# Reading a nanobody interface on archease

The target is a bacterial archease, or possibly one domain of it. The site spans a helical stretch, neighboring strands and a loop, mixing acidic and nonpolar side chains with accessible backbone.

Target sequence: MIPYEFIEHTADIGIKVKGDSPQDVFIDAARGMFNIIADTRRIKPKEQIEITQEAQGYDELLRGWLSELLYQFSVSGIVFNEFSIQSLSPDAVKAIAWGERAPGQIKTEIKAVTYHELEFKQTKDGYEARVIFDV

Starting nanobody: QVQLVETGGGLVQPGGSLRLSCTASGFSFRTQPMTWYRQAPGKQRELVAVIGGITDYTNYTDSVRGRFTISRDNTKNMVYLQMNSLKPEDTAVYYCNVYGSDSWGQGTQVTVSS

Folding the sequences together gives this model.
Amino acid sequence: MIPYEFIEHTADIGIKVKGDSPQDVFIDAARGMFNIIADTRRIKPKEQIEITQEAQGYDELLRGWLSELLYQFSVSGIVFNEFSIQSLSPDAVKAIAWGERAPGQIKTEIKAVTYHELEFKQTKDGYEARVIFDV
Amino acid sequence: QVQLVETGGGLVQPGGSLRLSCTASGFSFRTQPMTWYRQAPGKQRELVAVIGGITDYTNYTDSVRGRFTISRDNTKNMVYLQMNSLKPEDTAVYYCNVYGSDSWGQGTQVTVSS
Repeated sequence: MIPYEFIEHTADIGIKVKGDSPQDVFIDAARGMFNIIADTRRIKPKEQIEITQEAQGYDELLRGWLSELLYQFSVSGIVFNEFSIQSLSPDAVKAIAWGERAPGQIKTEIKAVTYHELEFKQTKDGYEARVIFDV
Repeated sequence: QVQLVETGGGLVQPGGSLRLSCTASGFSFRTQPMTWYRQAPGKQRELVAVIGGITDYTNYTDSVRGRFTISRDNTKNMVYLQMNSLKPEDTAVYYCNVYGSDSWGQGTQVTVSS
């Protein structure tokens, strides 16, 4: 008989993002993800990377966009807080992201950007997305 | 259809001030970091100032720090450069831009001469 048992914990965090354009939604979603990870108000945009992603449709592209930024954070330690999208279509994004290494500012580890309840849609008032992170 | 229109340049004596304006259209201005560049005759275009899109970060090249101030008004889609204590070395065509863009407006001429 095992002397312990596993306890289920709900650790998922999600964001909802509204914007006037797909570009605004992509940038504000990235902002939201890194605000979960760290206190981004103290981050200086000193170091930059280029991001390219391709997918089929804005919802898969958004997940890919956030996943690539998360990957770049995981390998470089750079917390990103400023973004410039060079081009965006339903199938591709090209962008530049800036930030700096800030190990003292880390709040929460995000393990993955999930497909769970992933949504990107056009509304009467603009565009809206929902993303769930595995933390 | 990114359009960036710079205005506010002119002839000014050393020690004078000018305020440059940049009207932006054709893109989502609120979220984009904006820059001012300048190009003097016979020189390469150089970064002067940067302002964040989703942050309040600003930064300046050393030669203008303390004299120039970048600002933005997201309700008007405008970027400004307040230039104080102008020097002859500040003579250049000034351009605003979205970082990473290869498309440039016509710029606005600033001439500082006694």

Every structure and binding outcome here comes from computation, and none from measurement. Numbering is sequential along each chain, not by an antibody scheme. Substitutions are always in the binder, and each mutant is compared with the current lead, initially the starting nanobody.

## 1. Positions 53 and 55

Problem: What follows from G to D at position 53 and T to I at position 55?

Solution: The pair is predicted to be severely damaging, leaving no reliable pose. Both original CDR2 residues hydrogen-bond to target E82. Aspartate may repel that acid, and isoleucine lacks threonine's hydroxyl.

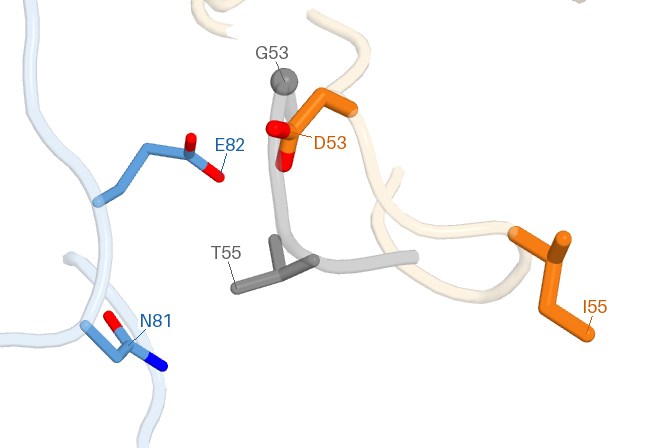
G53D and T55I are overlaid on the earlier pose near target N81 and E82, with old side chains gray, new ones orange and target residues blue. Dashes in these pictures mark polar contacts in a single prediction; a bond that most other predictions lack is treated as absent in the text.

## 2. Positions 54 and 55

Problem: How do I to L at position 54 and T to S at position 55 fare?

Solution: They are computed to be highly unfavorable, with placement uncertain. Binder I54 lies against target I27, R31 and N81 through F83, while T55 bonds to E82. These contacts do not explain why such conservative substitutions cost so much.

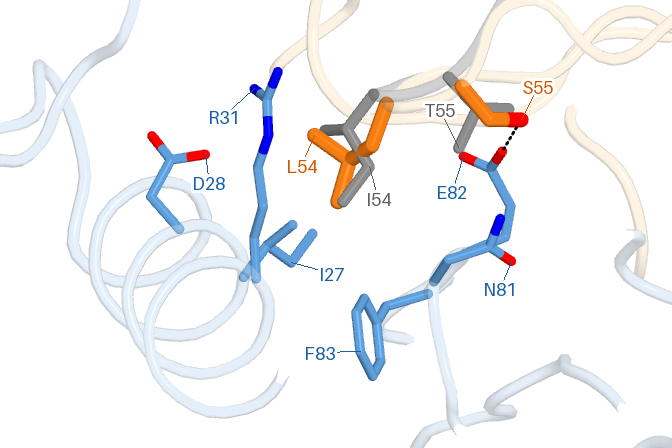
I54L and T55S appear with target I27, R31 and E82.

## 3. Positions 28 and 54

Problem: What about S to P at position 28 with I to D at position 54?

Solution: This mutant is predicted to be very damaging and has no dependable pose. Proline cannot reproduce serine's hydrogen bond to target D24, and aspartate puts a charge near target D28 and E82. Either could matter.

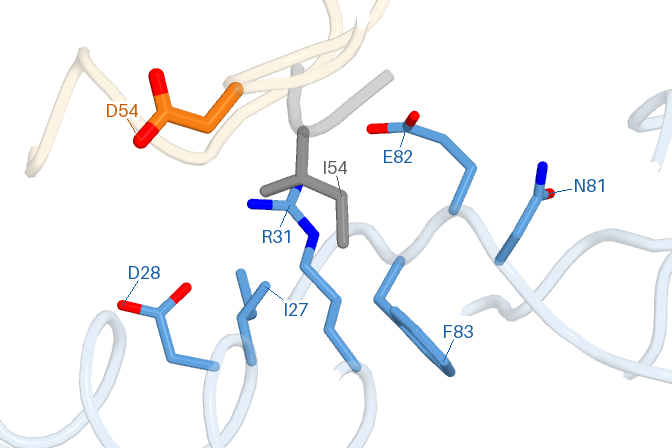
I54D sits among target I27, D28, R31 and E82.

## 4. Positions 29 and 99

Problem: What comes of F to V at position 29 and Y to W at position 99?

Solution: The pair is predicted to be advantageous and becomes the current lead. Position 29 makes no lasting target contact either way. In CDR3, tryptophan gives up tyrosine's contacts with target Q48, Q86 and I96, keeps S84 and W98, and reaches P45. Its broader ring may suit that nonpolar patch. Elsewhere, binder Q32 gains target I27, while binder R30 loses its salt bridge to D24.

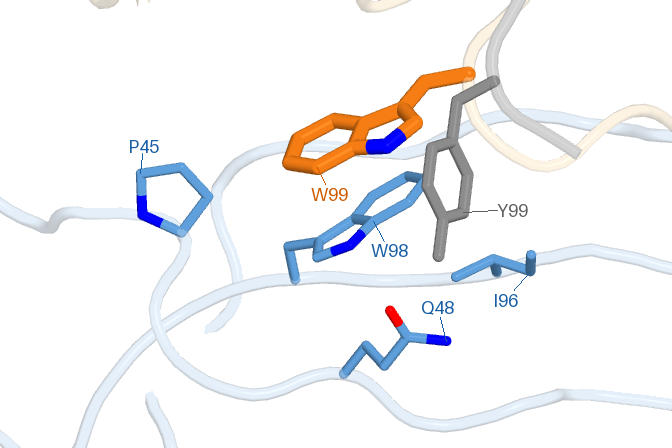
Y99W is shown beside target P45, Q48, I96 and W98.

## 5. Positions 31 and 100

Problem: What happens with T to F at position 31 and G to L at position 100?

Solution: The result is computed to be strongly unfavorable, without a trustworthy pose. Binder T31 bonds to target D24 and rests on I27, while G100 grazes target Q86 and I96. Lost hydrogen bonding or added bulk could be responsible.

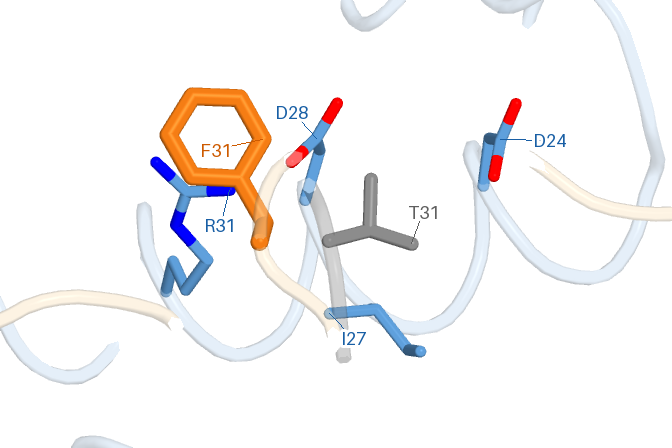
T31F is overlaid on the earlier pose near target D24 and I27.

## 6. Positions 32 and 55

Problem: How does the lead take Q to M at position 32 and T to K at position 55?

Solution: The prediction is heavily damaging, and no pose is convincing. Methionine lacks the amide that binder Q32 offers to the backbone of target I85. Lysine could in principle pair with target E82, but replaces a short hydroxyl side chain already bonded there.

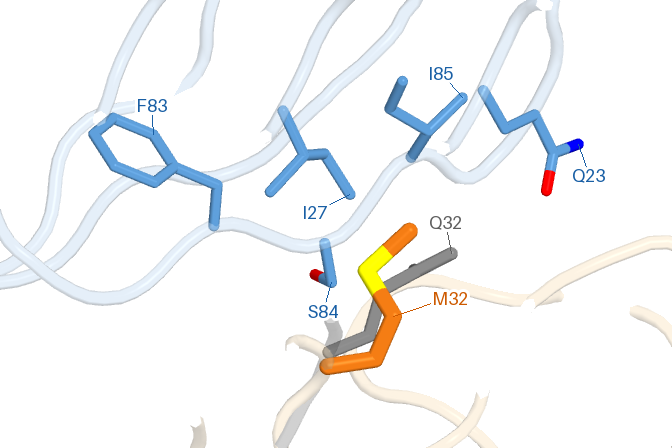
Q32M is overlaid on the earlier pose near target I27, S84 and I85.

## 7. Positions 30 and 101

Problem: What results from R to K at position 30 and S to R at position 101?

Solution: Together they are computed to be very unfavorable. Binder R30 forms a salt bridge with target D28, whereas lysine holds no stable contact. Position 101 only brushes target Q86 in both forms. The lost bridge is the likelier cause, suggesting that positive charge alone is insufficient.

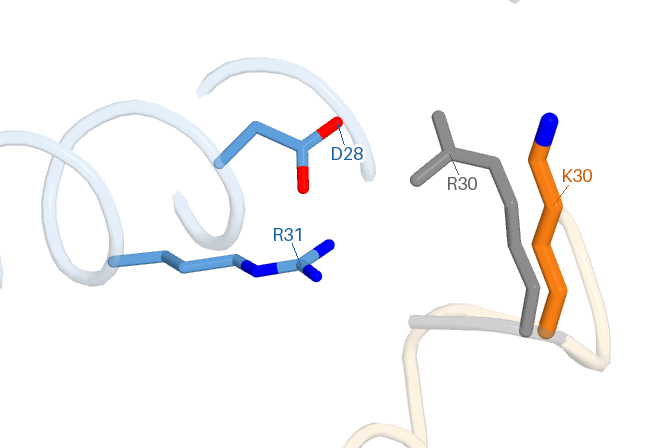
R30K appears with target D28 and R31.

## 8. Positions 32 and 100

Problem: And Q to Y at position 32 with G to N at position 100?

Solution: This is predicted to be severely damaging, with the pose unresolved. A rigid ring may not fit where glutamine lies between target I27 and S84 and bonds to I85. Asparagine also adds bulk near target Q86.

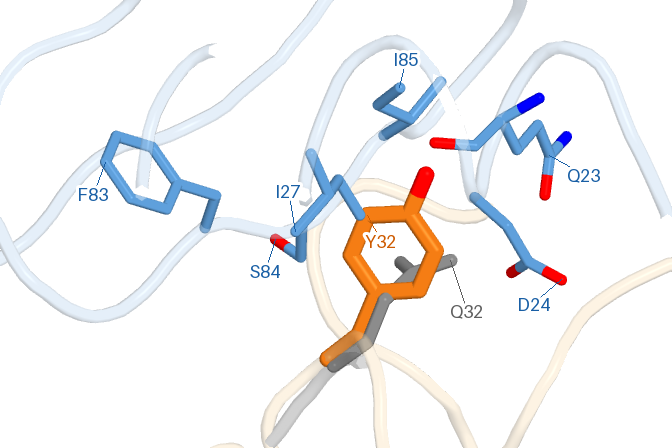
Q32Y is overlaid on the earlier pose near target I27, S84 and I85.

## 9. Positions 57 and 99

Problem: What do Y to N at position 57 and W to L at position 99 do?

Solution: They are computed to be highly unfavorable and yield no reliable placement. Both original rings touch target P45, and binder W99 also meets target W98. Smaller side chains plausibly leave this patch poorly covered.

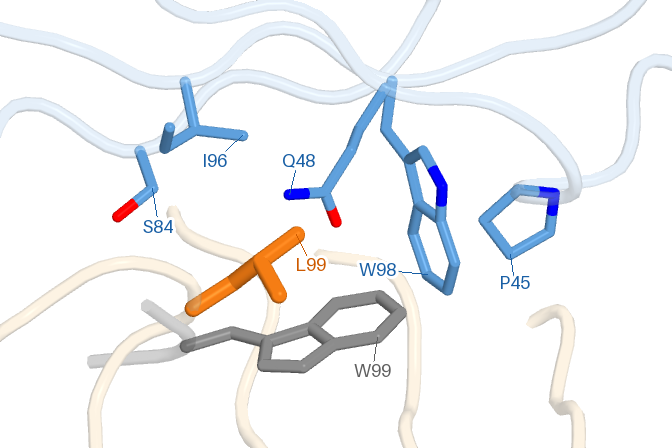
W99L is shown with target P45, S84 and W98.

## 10. Positions 54 and 99

Problem: What follows from I to N at position 54 and W to R at position 99?

Solution: The mutant is predicted to be advantageous and takes over as the current lead. Asparagine keeps contact with target R31 and the backbone bond to E82, but loses N81. Arginine retains target S84 and W98, but loses P45. A polar residue may suit the charged surroundings of position 54, though the contacts do not explain the gain.

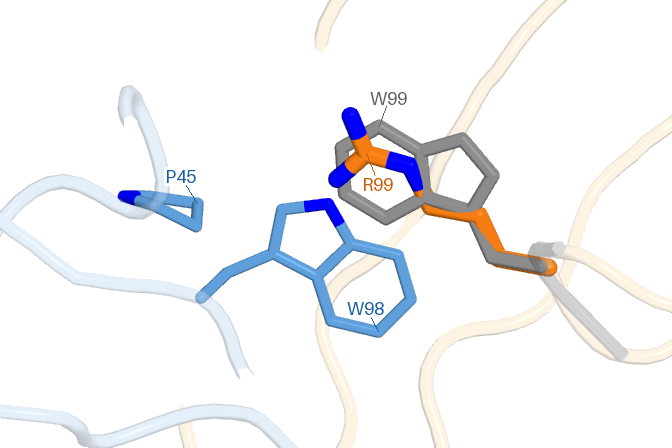
W99R appears beside target P45 and W98.

## 11. Positions 32 and 54

Problem: How do Q to V at position 32 and N to D at position 54 fare?

Solution: They are predicted to be very damaging, leaving placement in doubt. Valine cannot make glutamine's side-chain bond to target I85. Aspartate could pair with target R31, but may be repelled by D28 and E82.

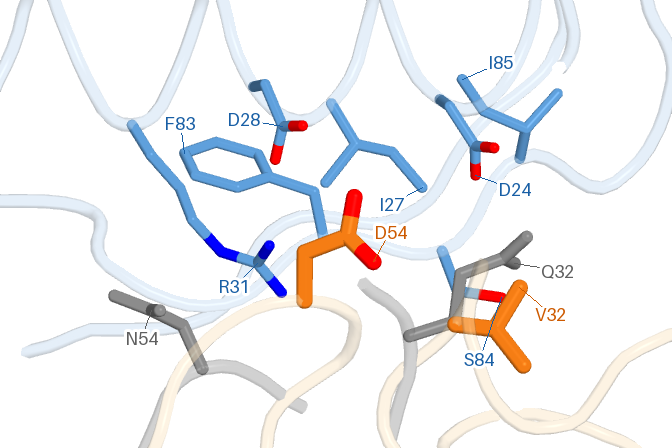
Q32V and N54D are shown with target D28, R31 and I85.

## 12. Positions 52 and 100

Problem: What about G to F at position 52 and G to P at position 100?

Solution: The pair is computed to be unfavorable. Both glycines hardly meet the target. Phenylalanine now contacts target P45, E82 and W98, and proline contacts Q86 and I96, but binder R99 loses target W98. Extra packing may come at the cost of displacing a neighbor or straining a loop.

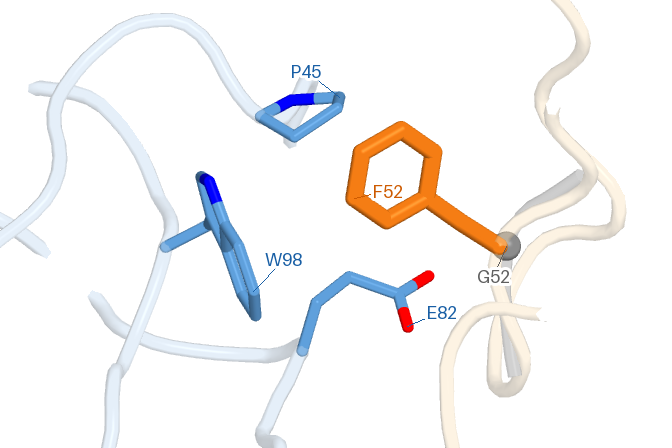
G52F appears with target P45, E82 and W98.

## 13. Positions 52 and 54

Problem: What comes of G to R at position 52 and N to F at position 54?

Solution: The outcome is predicted to be severely damaging, with no credible pose. Two large side chains may crowd CDR2 where it approaches target R31 and E82.

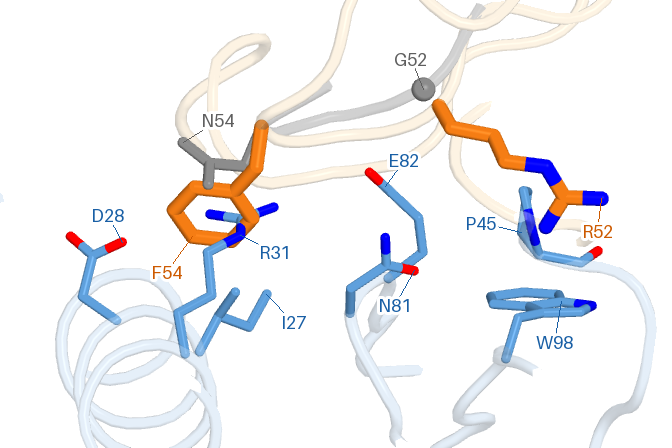
G52R and N54F are overlaid on the earlier pose near target R31, E82 and W98.

## 14. Positions 28 and 33

Problem: What happens with S to R at position 28 and P to L at position 33?

Solution: Both together are predicted to be tolerated, and the lead stays. Arginine trades serine's side-chain bond to target D24 for a salt bridge with D20. Leucine keeps target W98, adds E82 and, having the backbone NH that proline lacks, can bond to F83's backbone. These additions bring no clear computed gain.

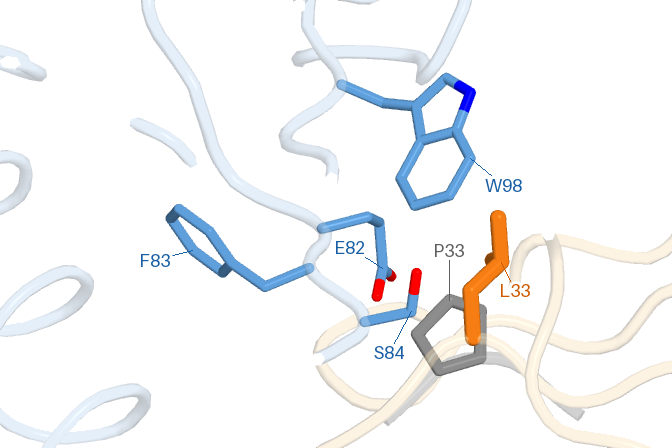
P33L is shown with target E82, F83, S84 and W98.

## 15. Positions 100 and 101

Problem: How does the lead take G to N at position 100 and S to H at position 101?

Solution: This is computed to be strongly unfavorable, and the pose becomes unreliable. Binder G100 skims target Q86 and I96, while the backbone of S101 bonds to Q86. Larger residues may disturb that close approach.

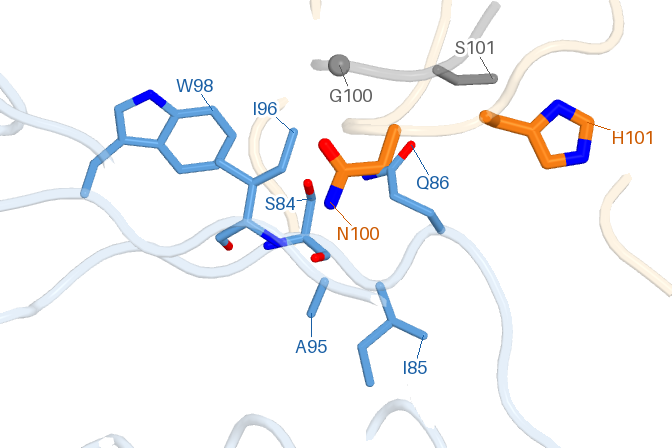
G100N and S101H are overlaid on the earlier pose near target Q86 and I96.

## 16. Positions 26 and 55

Problem: What results from G to K at position 26 and T to I at position 55?

Solution: The pair is predicted to be tolerated, without replacing the lead. Position 26 stays peripheral, near target S21 and Q23. Isoleucine abandons the bonds to target E82 and takes over P45 from binder Y57, while binder N54 gains a bond to target N81's backbone. Threonine is therefore replaceable here, which casts suspicion on D53 in the first mutant.

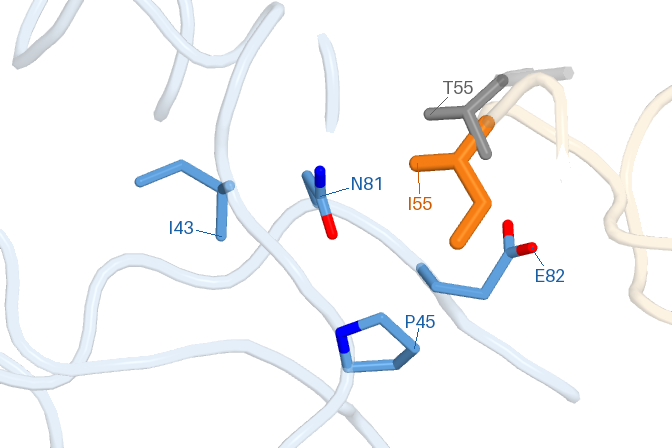
T55I appears with target P45, N81 and E82.

## 17. Positions 53 and 55

Problem: And G to R at position 53 with T to F at position 55?

Solution: The mutant is computed to be unfavorable. Arginine preserves the backbone bond to target E82, but presses against the similarly charged target R31, which binder N54 no longer touches. Phenylalanine exchanges the E82 bonds for contact with target R41. Repulsion and lost bonds may both contribute.

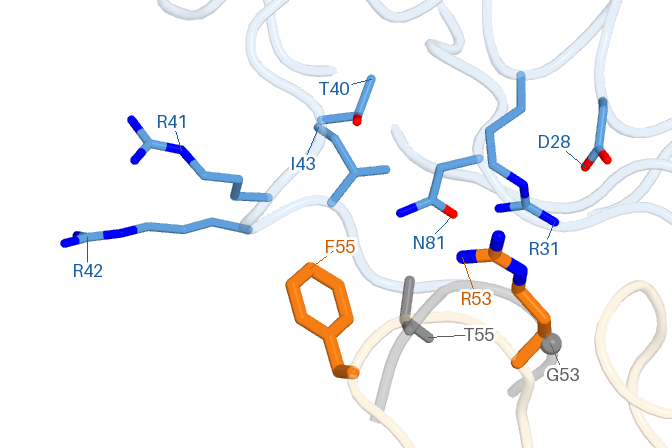
G53R and T55F are shown with target R31, R41 and N81.

## 18. Positions 27 and 99

Problem: What do F to V at position 27 and R to W at position 99 do?

Solution: They are predicted to be advantageous, giving a new lead. Position 27 loses its faint contact with target S21 and D24. Tryptophan regains target P45 while keeping W98 and S84. Binder R30 recovers its bridge to target D24 and P33 gains F83, though S28 loses a bond to D24. Tryptophan's return hints that N54 drove the tenth mutant's gain, but no variant isolates it.

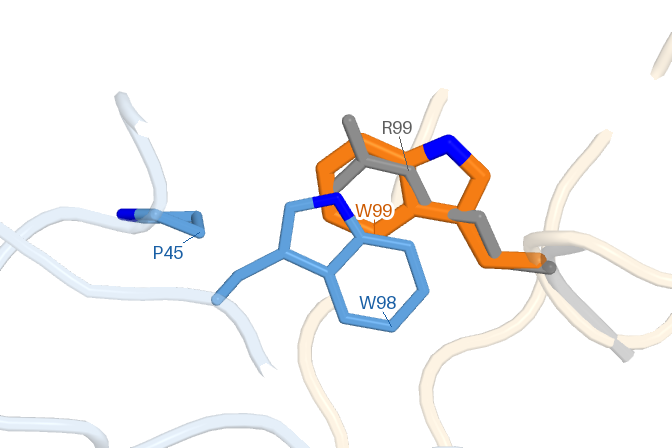
R99W appears beside target P45 and W98.

## What the predictions favor

This last lead is the best overall, computed to be far more favorable than the start, with a confidently modelled interface. It carries V27, V29, N54 and W99.

Final nanobody: QVQLVETGGGLVQPGGSLRLSCTASGVSVRTQPMTWYRQAPGKQRELVAVIGGNTDYTNYTDSVRGRFTISRDNTKNMVYLQMNSLKPEDTAVYYCNVWGSDSWGQGTQVTVSS

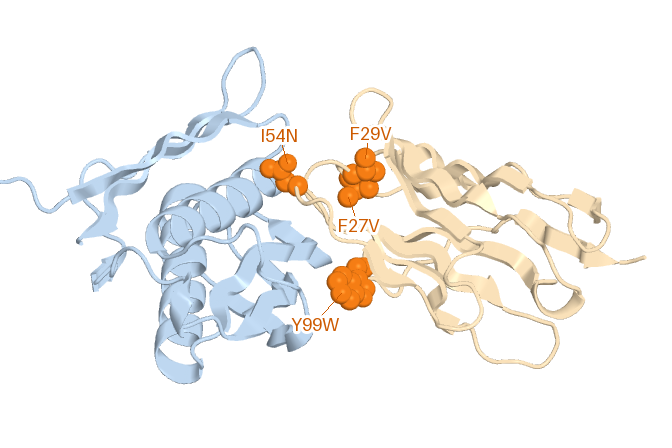
The final complex shows the target in pale blue, the binder in pale orange and side chains that differ from the start as orange spheres.

Because substitutions come in pairs, individual preferences remain inferences. Against the target helix, the predictions favor arginine at binder position 30, bridging D24 and D28, and a small hydroxyl side chain at 31, bonding to D24. They favor glutamine at 32, whose amide reaches the backbone of target I85.

The patch around target P45 and W98 appears to suit rings, supplied by binder P33, Y57 and W99, although leucine is tolerated at 33. Near target E82, the predictions favor a compact CDR2, with glycines at 52 and 53, asparagine at 54 and threonine or isoleucine at 55. Glycine at 100 lets the binder backbone bond to target Q86.

They disfavor acids at binder positions 53 and 54, bulk at 52, 53 or 100, and losing the amide at 32 or the salt bridges at 30.